Our target is D-lyxose ketol-isomerase: MVSQKEYKDIHQKCLSYFEKAGIVLTQNEVEDLEVTDFGLDRVQEMGLQLVVYVNTERCCAKELVLLPRQTCPEHTHPPVGDSEGKEETFRCRQGTVYLYVPGSKTDEPKALPPADKKQYYTVWNEIVLKPGEQYTISPNTPHWFQGGEEGAVVSEFSTKSTDENDVFTDPEITRTNENEA

We start from this 92-residue minibinder: GLPALEALTPALKLLIARLYREADEETYKMAIEMTEMLHAHGVITDDQAKTAIAKARDYKNMSADELIKMLKGLLPRLYDHKREVQARFAAQ

Predicted starting complex, target first:
């Protein structure tokens, strides 16, 4: 679990990331910053930091921070009821994001997940996002992503988000049910 | 109802974030109120609520990390309950 001391350190780093990216947050958004380790107790390696601007029946908007080489584990946004699942667009605002989706396997990927978790990463088509670049992930599509050497700030624009319905490839995450991405 | 359950997720996340930043008597009182609300909506059992409330009341002898761990453990239970309620409405 992320400790209170570790949360405060990460929170301060996130504020610096947002300032460098030119992203203005309200006081409530600063106070509401989410830090997740997906229940894995390795937040620097596998974790995500985020602020939610809005999540309605029709749209969701978030800001994400990835610490240097921090991995958001592979997951899918499946169909829910009559919905096809969450469609989401990642737009890099600062730093570099390495995004992996289905398709042609990249021969020498620029990111690797933690070696002991590699079996839970099944998609290897690398999409590199620099500031201003974006990519739209279709519903029900497995994906994972990692911040570059300097970390990253990513705006996420999507259809409605339902954390309870996200499916993670790593069974330890599913067992803990800590679904933020 | 499902709309009331939808409001509980952000409320629980906000309380967790506040406890991460500052753990004081007011935040421990909010943890008791959140536990009571989750219990009233059927998210947790009587025994789970009793245990969680007892821990939050013992804040002088409990680290903020222990209370945060307990509250973060309630998120998966809330998610499970939301899926169960959603499934019942879809079956009607």
């Amino acid at each position: 679990m992320v400790s209170q001391k570790e949360y405060k350190d990460i929170h301060q780093k996130c504020l610096s990331y947002f300032e460098k990216a030119g992203i203005v947050l309200t006081q409530n958004e600063v106070e509401d910053l989410e830090v997740t380790d997906f229940g894995l107790d390795r937040v620097q390696e596998m974790g995500l930091q985020l602020v939610v601007y809005v999540n309605t029946e029709r749209c969701c908007a978030k800001e994400l921070v990835l610490l240097p080489r921090q991995t958001c584990p592979e997951h899918t946004h499946p169909p829910v009821g009559d919905s096809e699942g969450k469609e989401e667009t990642f737009r890099c605002r600062q730093g570099t994001v390495y995004l992996y989706v289905p398709g042609s396997k990249t021969d020498e990927p620029k990111a690797l997940p933690p070696a002991d978790k590699k079996q839970y990463y099944t998609v290897w088509n690398e999409i590199v996002l620099k500031p201003g670049e974006q990519y739209t992930i279709s519903p029900n599509t497995p994906h994972w992503f990692q911040g570059g050497e300097e970390g990253a700030v990513v705006s996420e624009f999507s259809t409605k988000s339902t954390d309870e319905n996200d499916v993670f490839t790593d069974p330890e995450i599913t067992r803990t049910n800590e679904n933020e991405a | 109802g499902l709309p009331a359950l939808e409001a509980l997720t952000p409320a629980l996340k906000l309380l967790i974030a506040r406890l991460y930043r500052e753990a004081d008597e007011e935040t421990y009182k909010m943890a008791i109120e959140m536990t009571e609300m989750l219990h009233a909506h059927g998210v947790i059992t009587d025994d789970q609520a009793k245990t969680a409330i007892a821990k939050a009341r013992d804040y002088k002898n409990m680290s903020a990390d222990e209370l945060i761990k307990m509250l973060k453990g309630l998120l998966p239970r809330l998610y499970d309950h939301k899926r169960e309620v959603q499934a019942r409405f879809a079956a009607q």

The site has two neighboring parts. One is the target's N-terminus, from Met1 into a helix bearing Gln4 and Tyr7. The other is a strongly acidic surface that includes Glu31, Asp32, Glu34, Asp163 and Glu164. The binder meets them with its first and fourth helices.

None of these binders has been made or tested, so every structure and binding effect is a prediction. We compare each variant with the working design, the best one up to that point.

## Lys72 to Arg

We first swap Lys72 to Arg in the binder's fourth helix, and predicted binding stays about level. Both side chains rest against target Met1, while the salt bridge moves from target Glu178 to Asp37. That looks like an even trade, and we keep lysine.

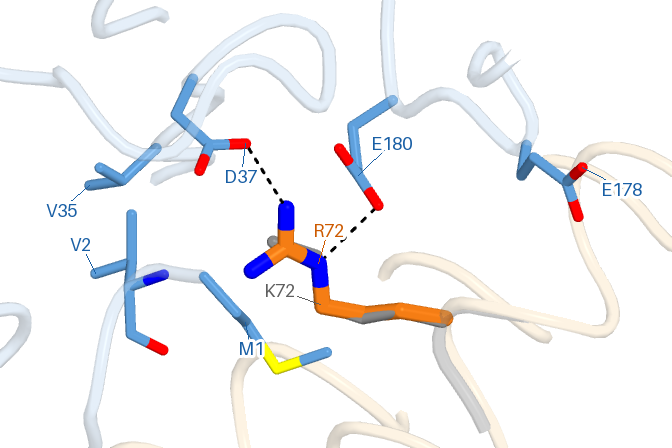
Lys72 to Arg, with the old side chain gray, the new one orange, and target residues including Met1, Asp37 and Glu178 blue. In every panel, a dashed line is a polar contact in that particular model; a bond that most other predictions lack is treated as absent in the text.

## Tyr20 to Thr

Swapping Tyr20 to Thr, in the first helix, is expected to hurt badly. The tyrosine lies across target Val2, Ser3, Gln4 and Tyr7, and hydrogen-bonds to the Val2 backbone. With threonine, the binder cannot be placed reliably. Such a short side chain probably cannot span that patch, so tyrosine stays.

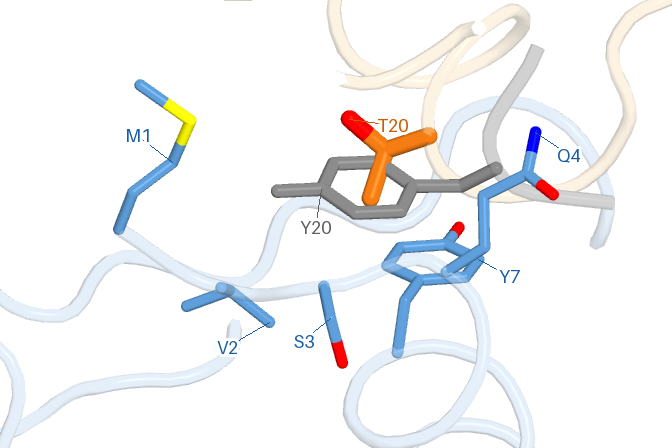
Tyr20 to Thr, beside target Val2, Ser3, Gln4 and Tyr7.

## Ala7 to Arg

Ala7 to Arg, early in the first helix, is expected to make little difference. Neither residue keeps a lasting contact with the target. Elsewhere, binder Glu6 gains a salt bridge to target Lys160, and binder Tyr79 loses touch with target Asp163. We keep alanine.

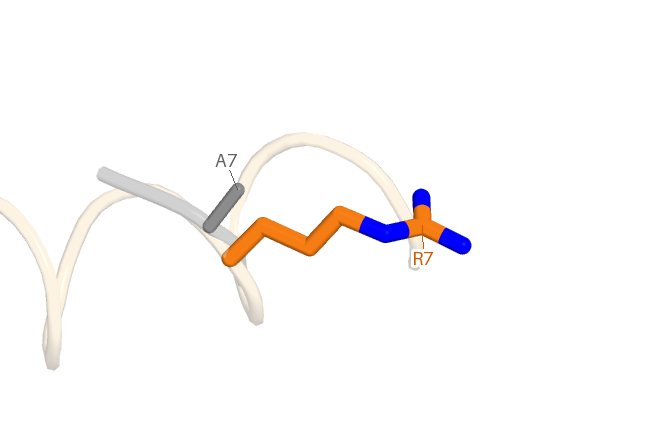
Ala7 to Arg, with no target residue near enough to draw.

## Leu14 to Ile

In the middle of that helix, Leu14 to Ile is expected to help. Both isomers sit against target Asp32, so the local contacts don't explain the gain. Binder Glu6 acquires the salt bridge to target Lys160, but that also appears in the previous variant without benefit. Ile14 enters the working design.

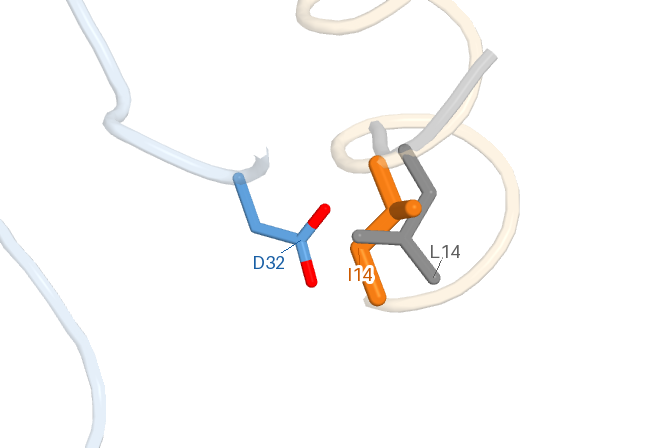
Leu14 to Ile, next to target Asp32.

## Tyr79 to Arg

Now we swap Tyr79 to Arg in the fourth helix, which is expected to hurt severely. The tyrosine leans on target Asp163 and Glu164. A positive charge might seem a natural partner for them, yet the variant has no dependable placement, suggesting that the ring's shape matters more. We retain tyrosine.

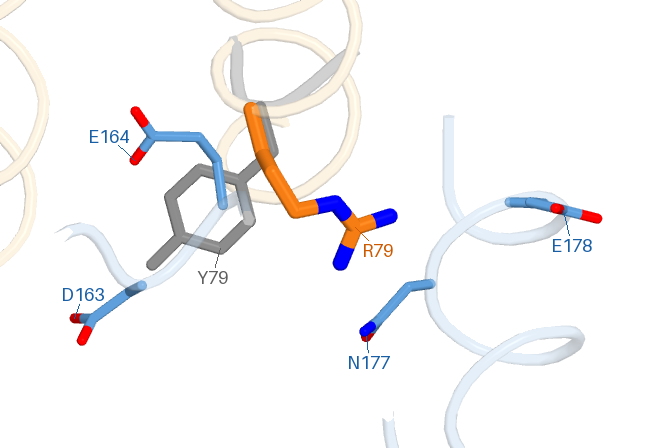
Tyr79 to Arg, overlaid on the earlier design's pose near target Asp163 and Glu164.

## Lys69 to Tyr

Predicted binding hardly moves when we swap Lys69 to Tyr. Either side chain reaches from the fourth helix to target Met1, and binder Pro76 adds a contact with target Glu178. The methionine seems to accept a ring as readily as lysine's hydrocarbon stem. Lysine remains.

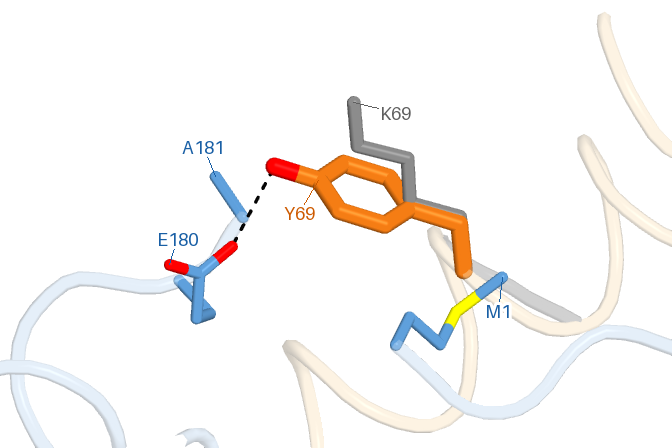
Lys69 to Tyr, with target Met1, Glu180 and Ala181.

## Tyr79 to His

Tyr79 to His is expected to hurt a great deal. The smaller ring keeps target Glu164 but loses Asp163. Binder Lys13 also loses its salt bridge to target Glu34, and binder Lys82 and Arg83 each give up an interaction with Glu164. Being aromatic is apparently not enough, and we stay with tyrosine.

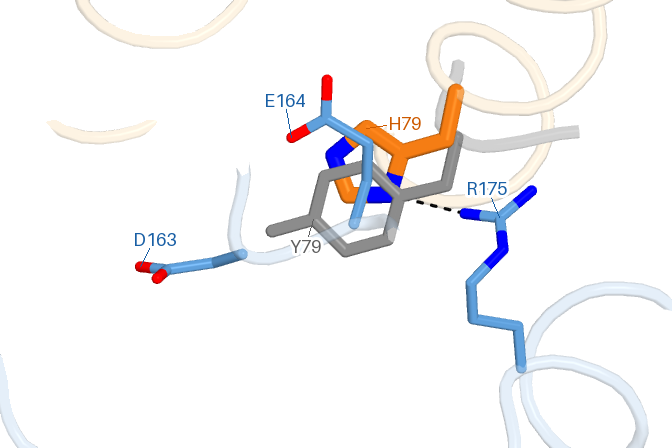
Tyr79 to His, near target Asp163, Glu164 and Arg175.

## Ile14 to Lys

Back on the first helix, we swap Ile14 to Lys, and this is expected to help. The contact with target Asp32 persists, and binder Asp65 regains its starting contact with target Ser3. A positive side chain plausibly suits this acidic neighborhood, although no new salt bridge appears. We carry Lys14 forward.

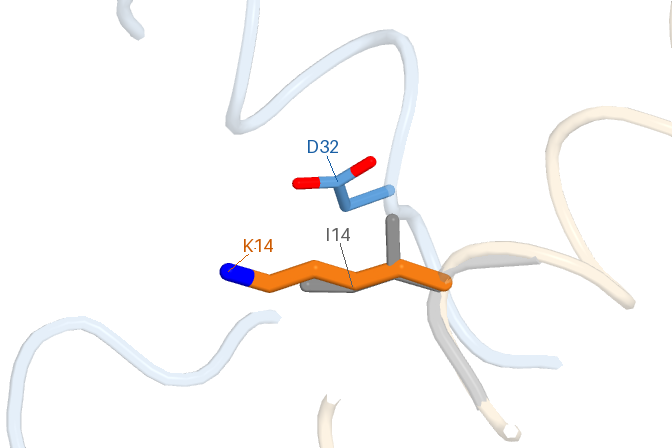
Ile14 to Lys, alongside target Asp32.

## Arg21 to Val

Further along that helix, Arg21 to Val is expected to hurt. Arginine stretches over target Tyr7, His11 and Glu31, whereas valine offers only a hydrogen bond from its backbone to target Lys8. The likely cost is lost reach, along with lost positive charge beside Glu31. Arginine stays.

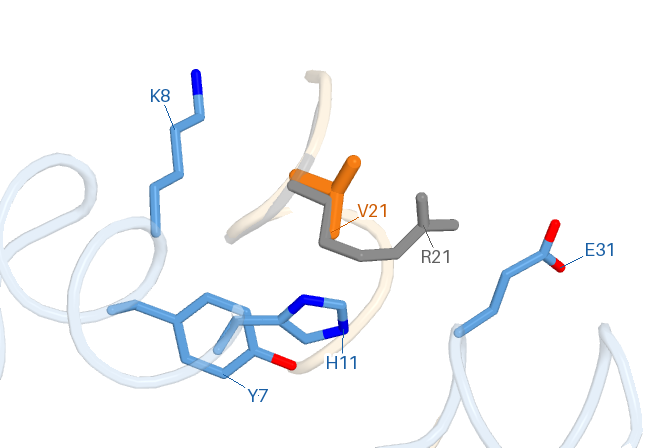
Arg21 to Val, among target Tyr7, Lys8, His11 and Glu31.

## Asp65 to Ser

Asp65 to Ser, on the fourth helix, is predicted to be about neutral. Aspartate touches target Ser3 and hydrogen-bonds to the Gln4 backbone, while serine makes its own hydrogen bond to Gln4. Binder Ile68 gains a contact with that glutamine as binder Tyr20 loses its backbone hydrogen bond to it. The changes seem to cancel, and we keep aspartate.

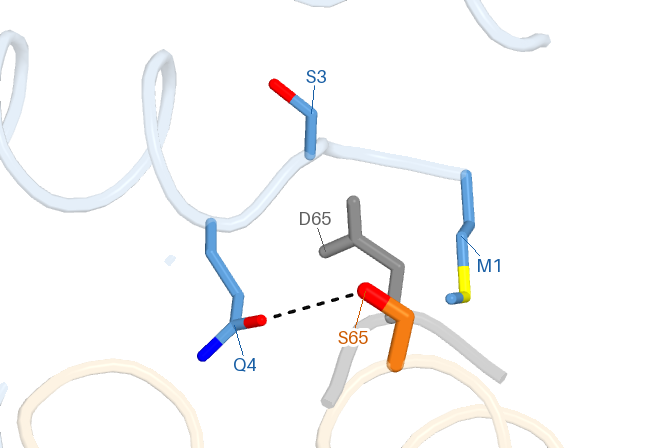
Asp65 to Ser, by target Met1, Ser3 and Gln4.

## Tyr79 to Arg, with Lys14

With Lys14 in the working design, Tyr79 to Arg is expected to hurt. Arginine contacts target Glu164 and Ala181 but leaves Asp163, and binder Lys13 loses its salt bridges to target Glu34 and Asp163. New contacts from binder Lys72 and Arg83 apparently cannot compensate, so we drop the swap.

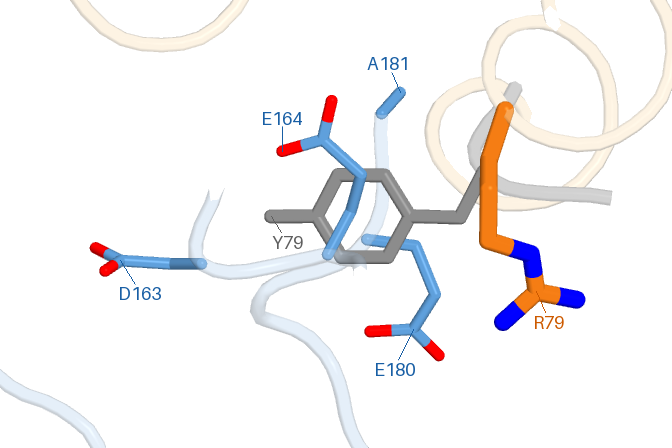
Tyr79 to Arg, with target Asp163, Glu164, Glu180 and Ala181.

## Leu19 to Ala

Next comes Leu19 to Ala in the first helix, a swap expected to help. This position hydrogen-bonds to target Gln4 through its backbone, which alanine does too. Binder Ile68 now reaches Gln4, while binder Arg21 lets go of target Tyr7 and His11. Less bulk may let the helices settle differently against the target. Ala19 joins the working design.

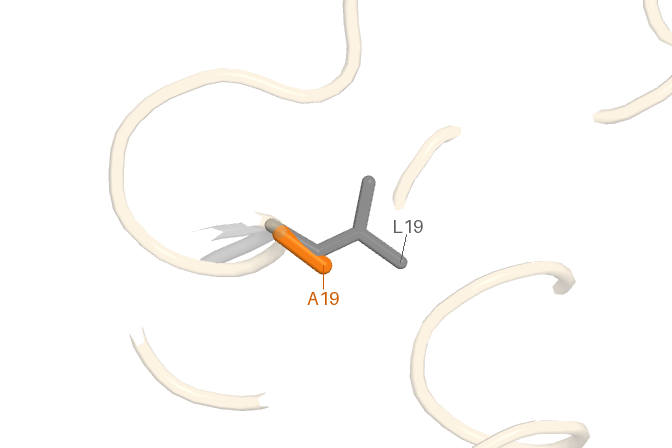
Leu19 to Ala, with no target residue within drawing distance.

## Lys82 to Asn

Swapping Lys82 to Asn in the fourth helix leaves predicted binding much the same. Asparagine still touches target Glu164, without the salt bridge. Meanwhile binder Glu6 loses both its attraction to target Lys160 and its unfavorable closeness to Glu164. The Lys82 bridge looks dispensable, but the working design is unchanged.

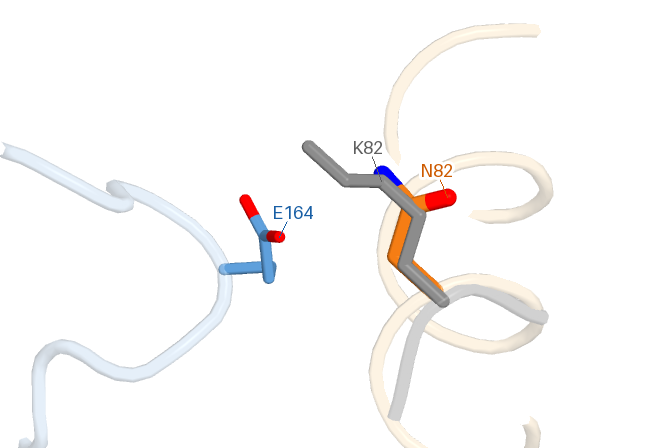
Lys82 to Asn, facing target Glu164.

## Ala17 to Asp

Ala17 to Asp, on the first helix, is expected to hurt sharply. Alanine's methyl group fits against target Asp32. Aspartate keeps that contact but brings two negative charges together, so repulsion is the likely cause, perhaps with some crowding. We keep alanine.

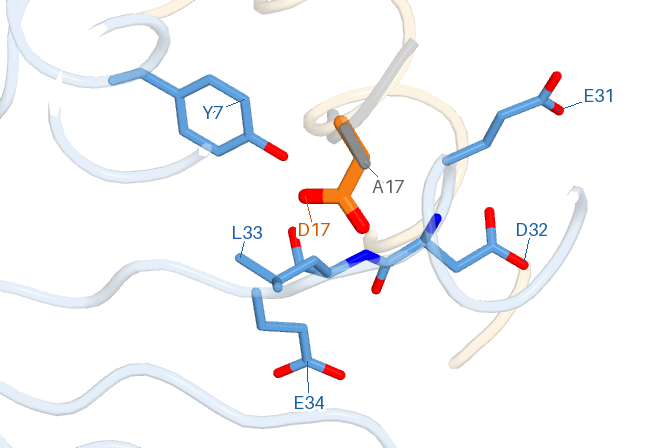
Ala17 to Asp, opposite target Glu31, Asp32, Leu33 and Glu34.

## Leu75 to Tyr

On the fourth helix, Leu75 to Tyr is expected to hurt. Leucine only grazes target Glu180, while tyrosine reaches Glu164, Thr176 and Asn179. However, binder Glu6 and Lys13 lose salt bridges to target Lys160 and Asp163, respectively, and binder Lys82 no longer lies against Glu164. The added bulk may disturb more useful contacts than it makes, and leucine remains.

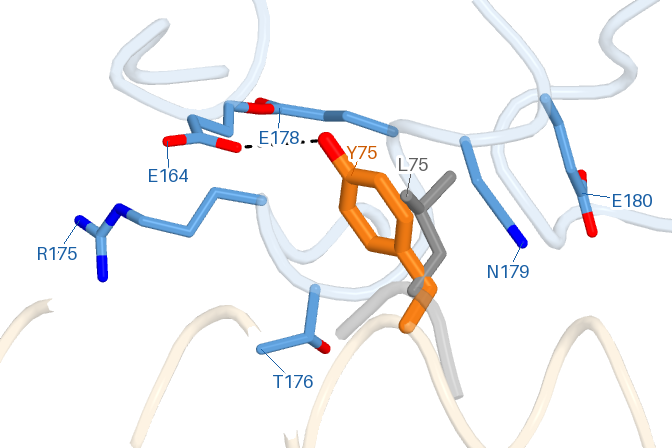
Leu75 to Tyr, near target Glu164, Thr176, Asn179 and Glu180.

## Tyr79 to Arg, with Lys14 and Ala19

Now that the binder also carries Ala19, we swap Tyr79 to Arg, and it is again expected to hurt. Arginine forms a salt bridge with target Glu178 but gives up Asp163. Binder Lys82 and Arg83 stop resting on target Glu164, and binder Glu6 loses its bridge to target Lys160. Even a new charge pair seems a poor substitute for the tyrosine, which stays.

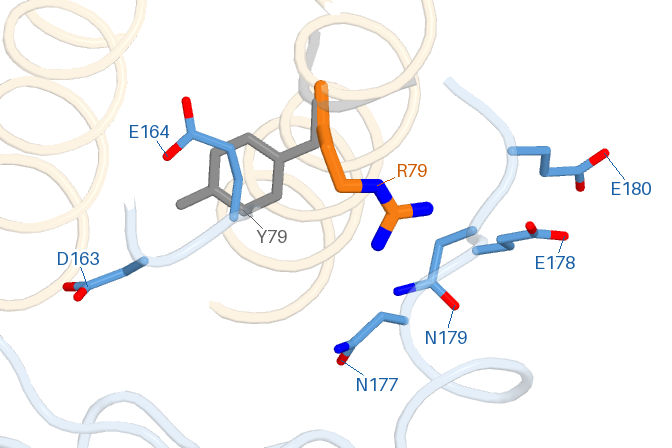
Tyr79 to Arg, beside target Asp163, Glu164 and Glu178.

## Lys13 to Ile

Lys13 to Ile, in the first helix, is expected to hurt greatly. Lysine forms salt bridges with target Glu34 and Asp163, linking two stretches far apart in sequence. Isoleucine still touches Glu34 but can form neither bridge. The binder shifts, and its Ile68 leaves target Met1. The charge probably anchors the pose, so we keep lysine.

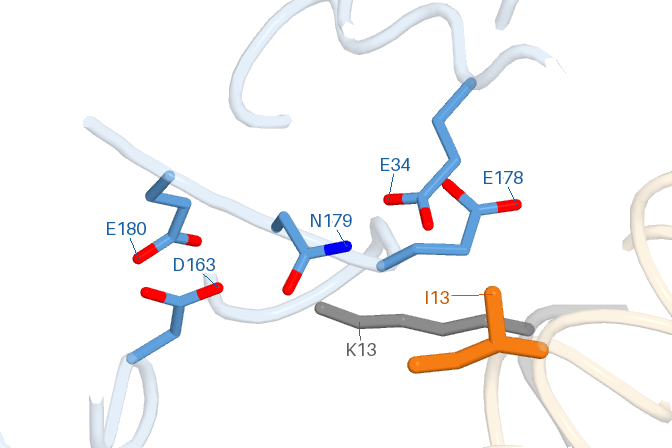
Lys13 to Ile, with target Glu34, Asp163 and Glu180.

## What this target wants

The best design overall carries Leu14 to Lys and Leu19 to Ala: GLPALEALTPALKKLIARAYREADEETYKMAIEMTEMLHAHGVITDDQAKTAIAKARDYKNMSADELIKMLKGLLPRLYDHKREVQARFAAQ

It is predicted to be a far better binder than the starting design, and its interface is modelled with confidence.

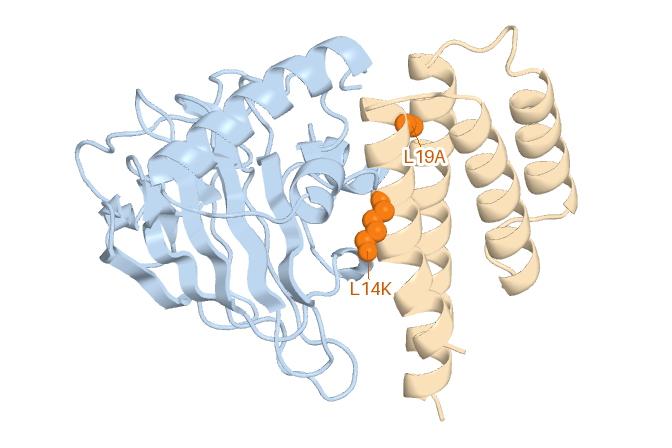
The whole final complex, with the target pale blue, the binder pale orange, and side chains that differ from the start as orange spheres.

The predictions favor three anchors on the binder. Tyr20 covers the target's N-terminal patch, Tyr79 lies against target Asp163 and Glu164, and Lys13 bridges target Glu34 and Asp163. Around them, they favor a small, uncharged residue at binder position 17, lysine at 14, alanine over leucine at 19, and a long, positive arginine at 21 facing target Glu31. Binder positions 7, 65, 69, 72 and 82 each tolerate the one swap tried.

The predictions argue against negative charge beside target Asp32, a bulky ring at binder position 75, and smaller residues in place of either anchoring tyrosine. And although the site is acidic, they favor positive charge only in particular places: at binder position 79, tyrosine comes out ahead of arginine every time.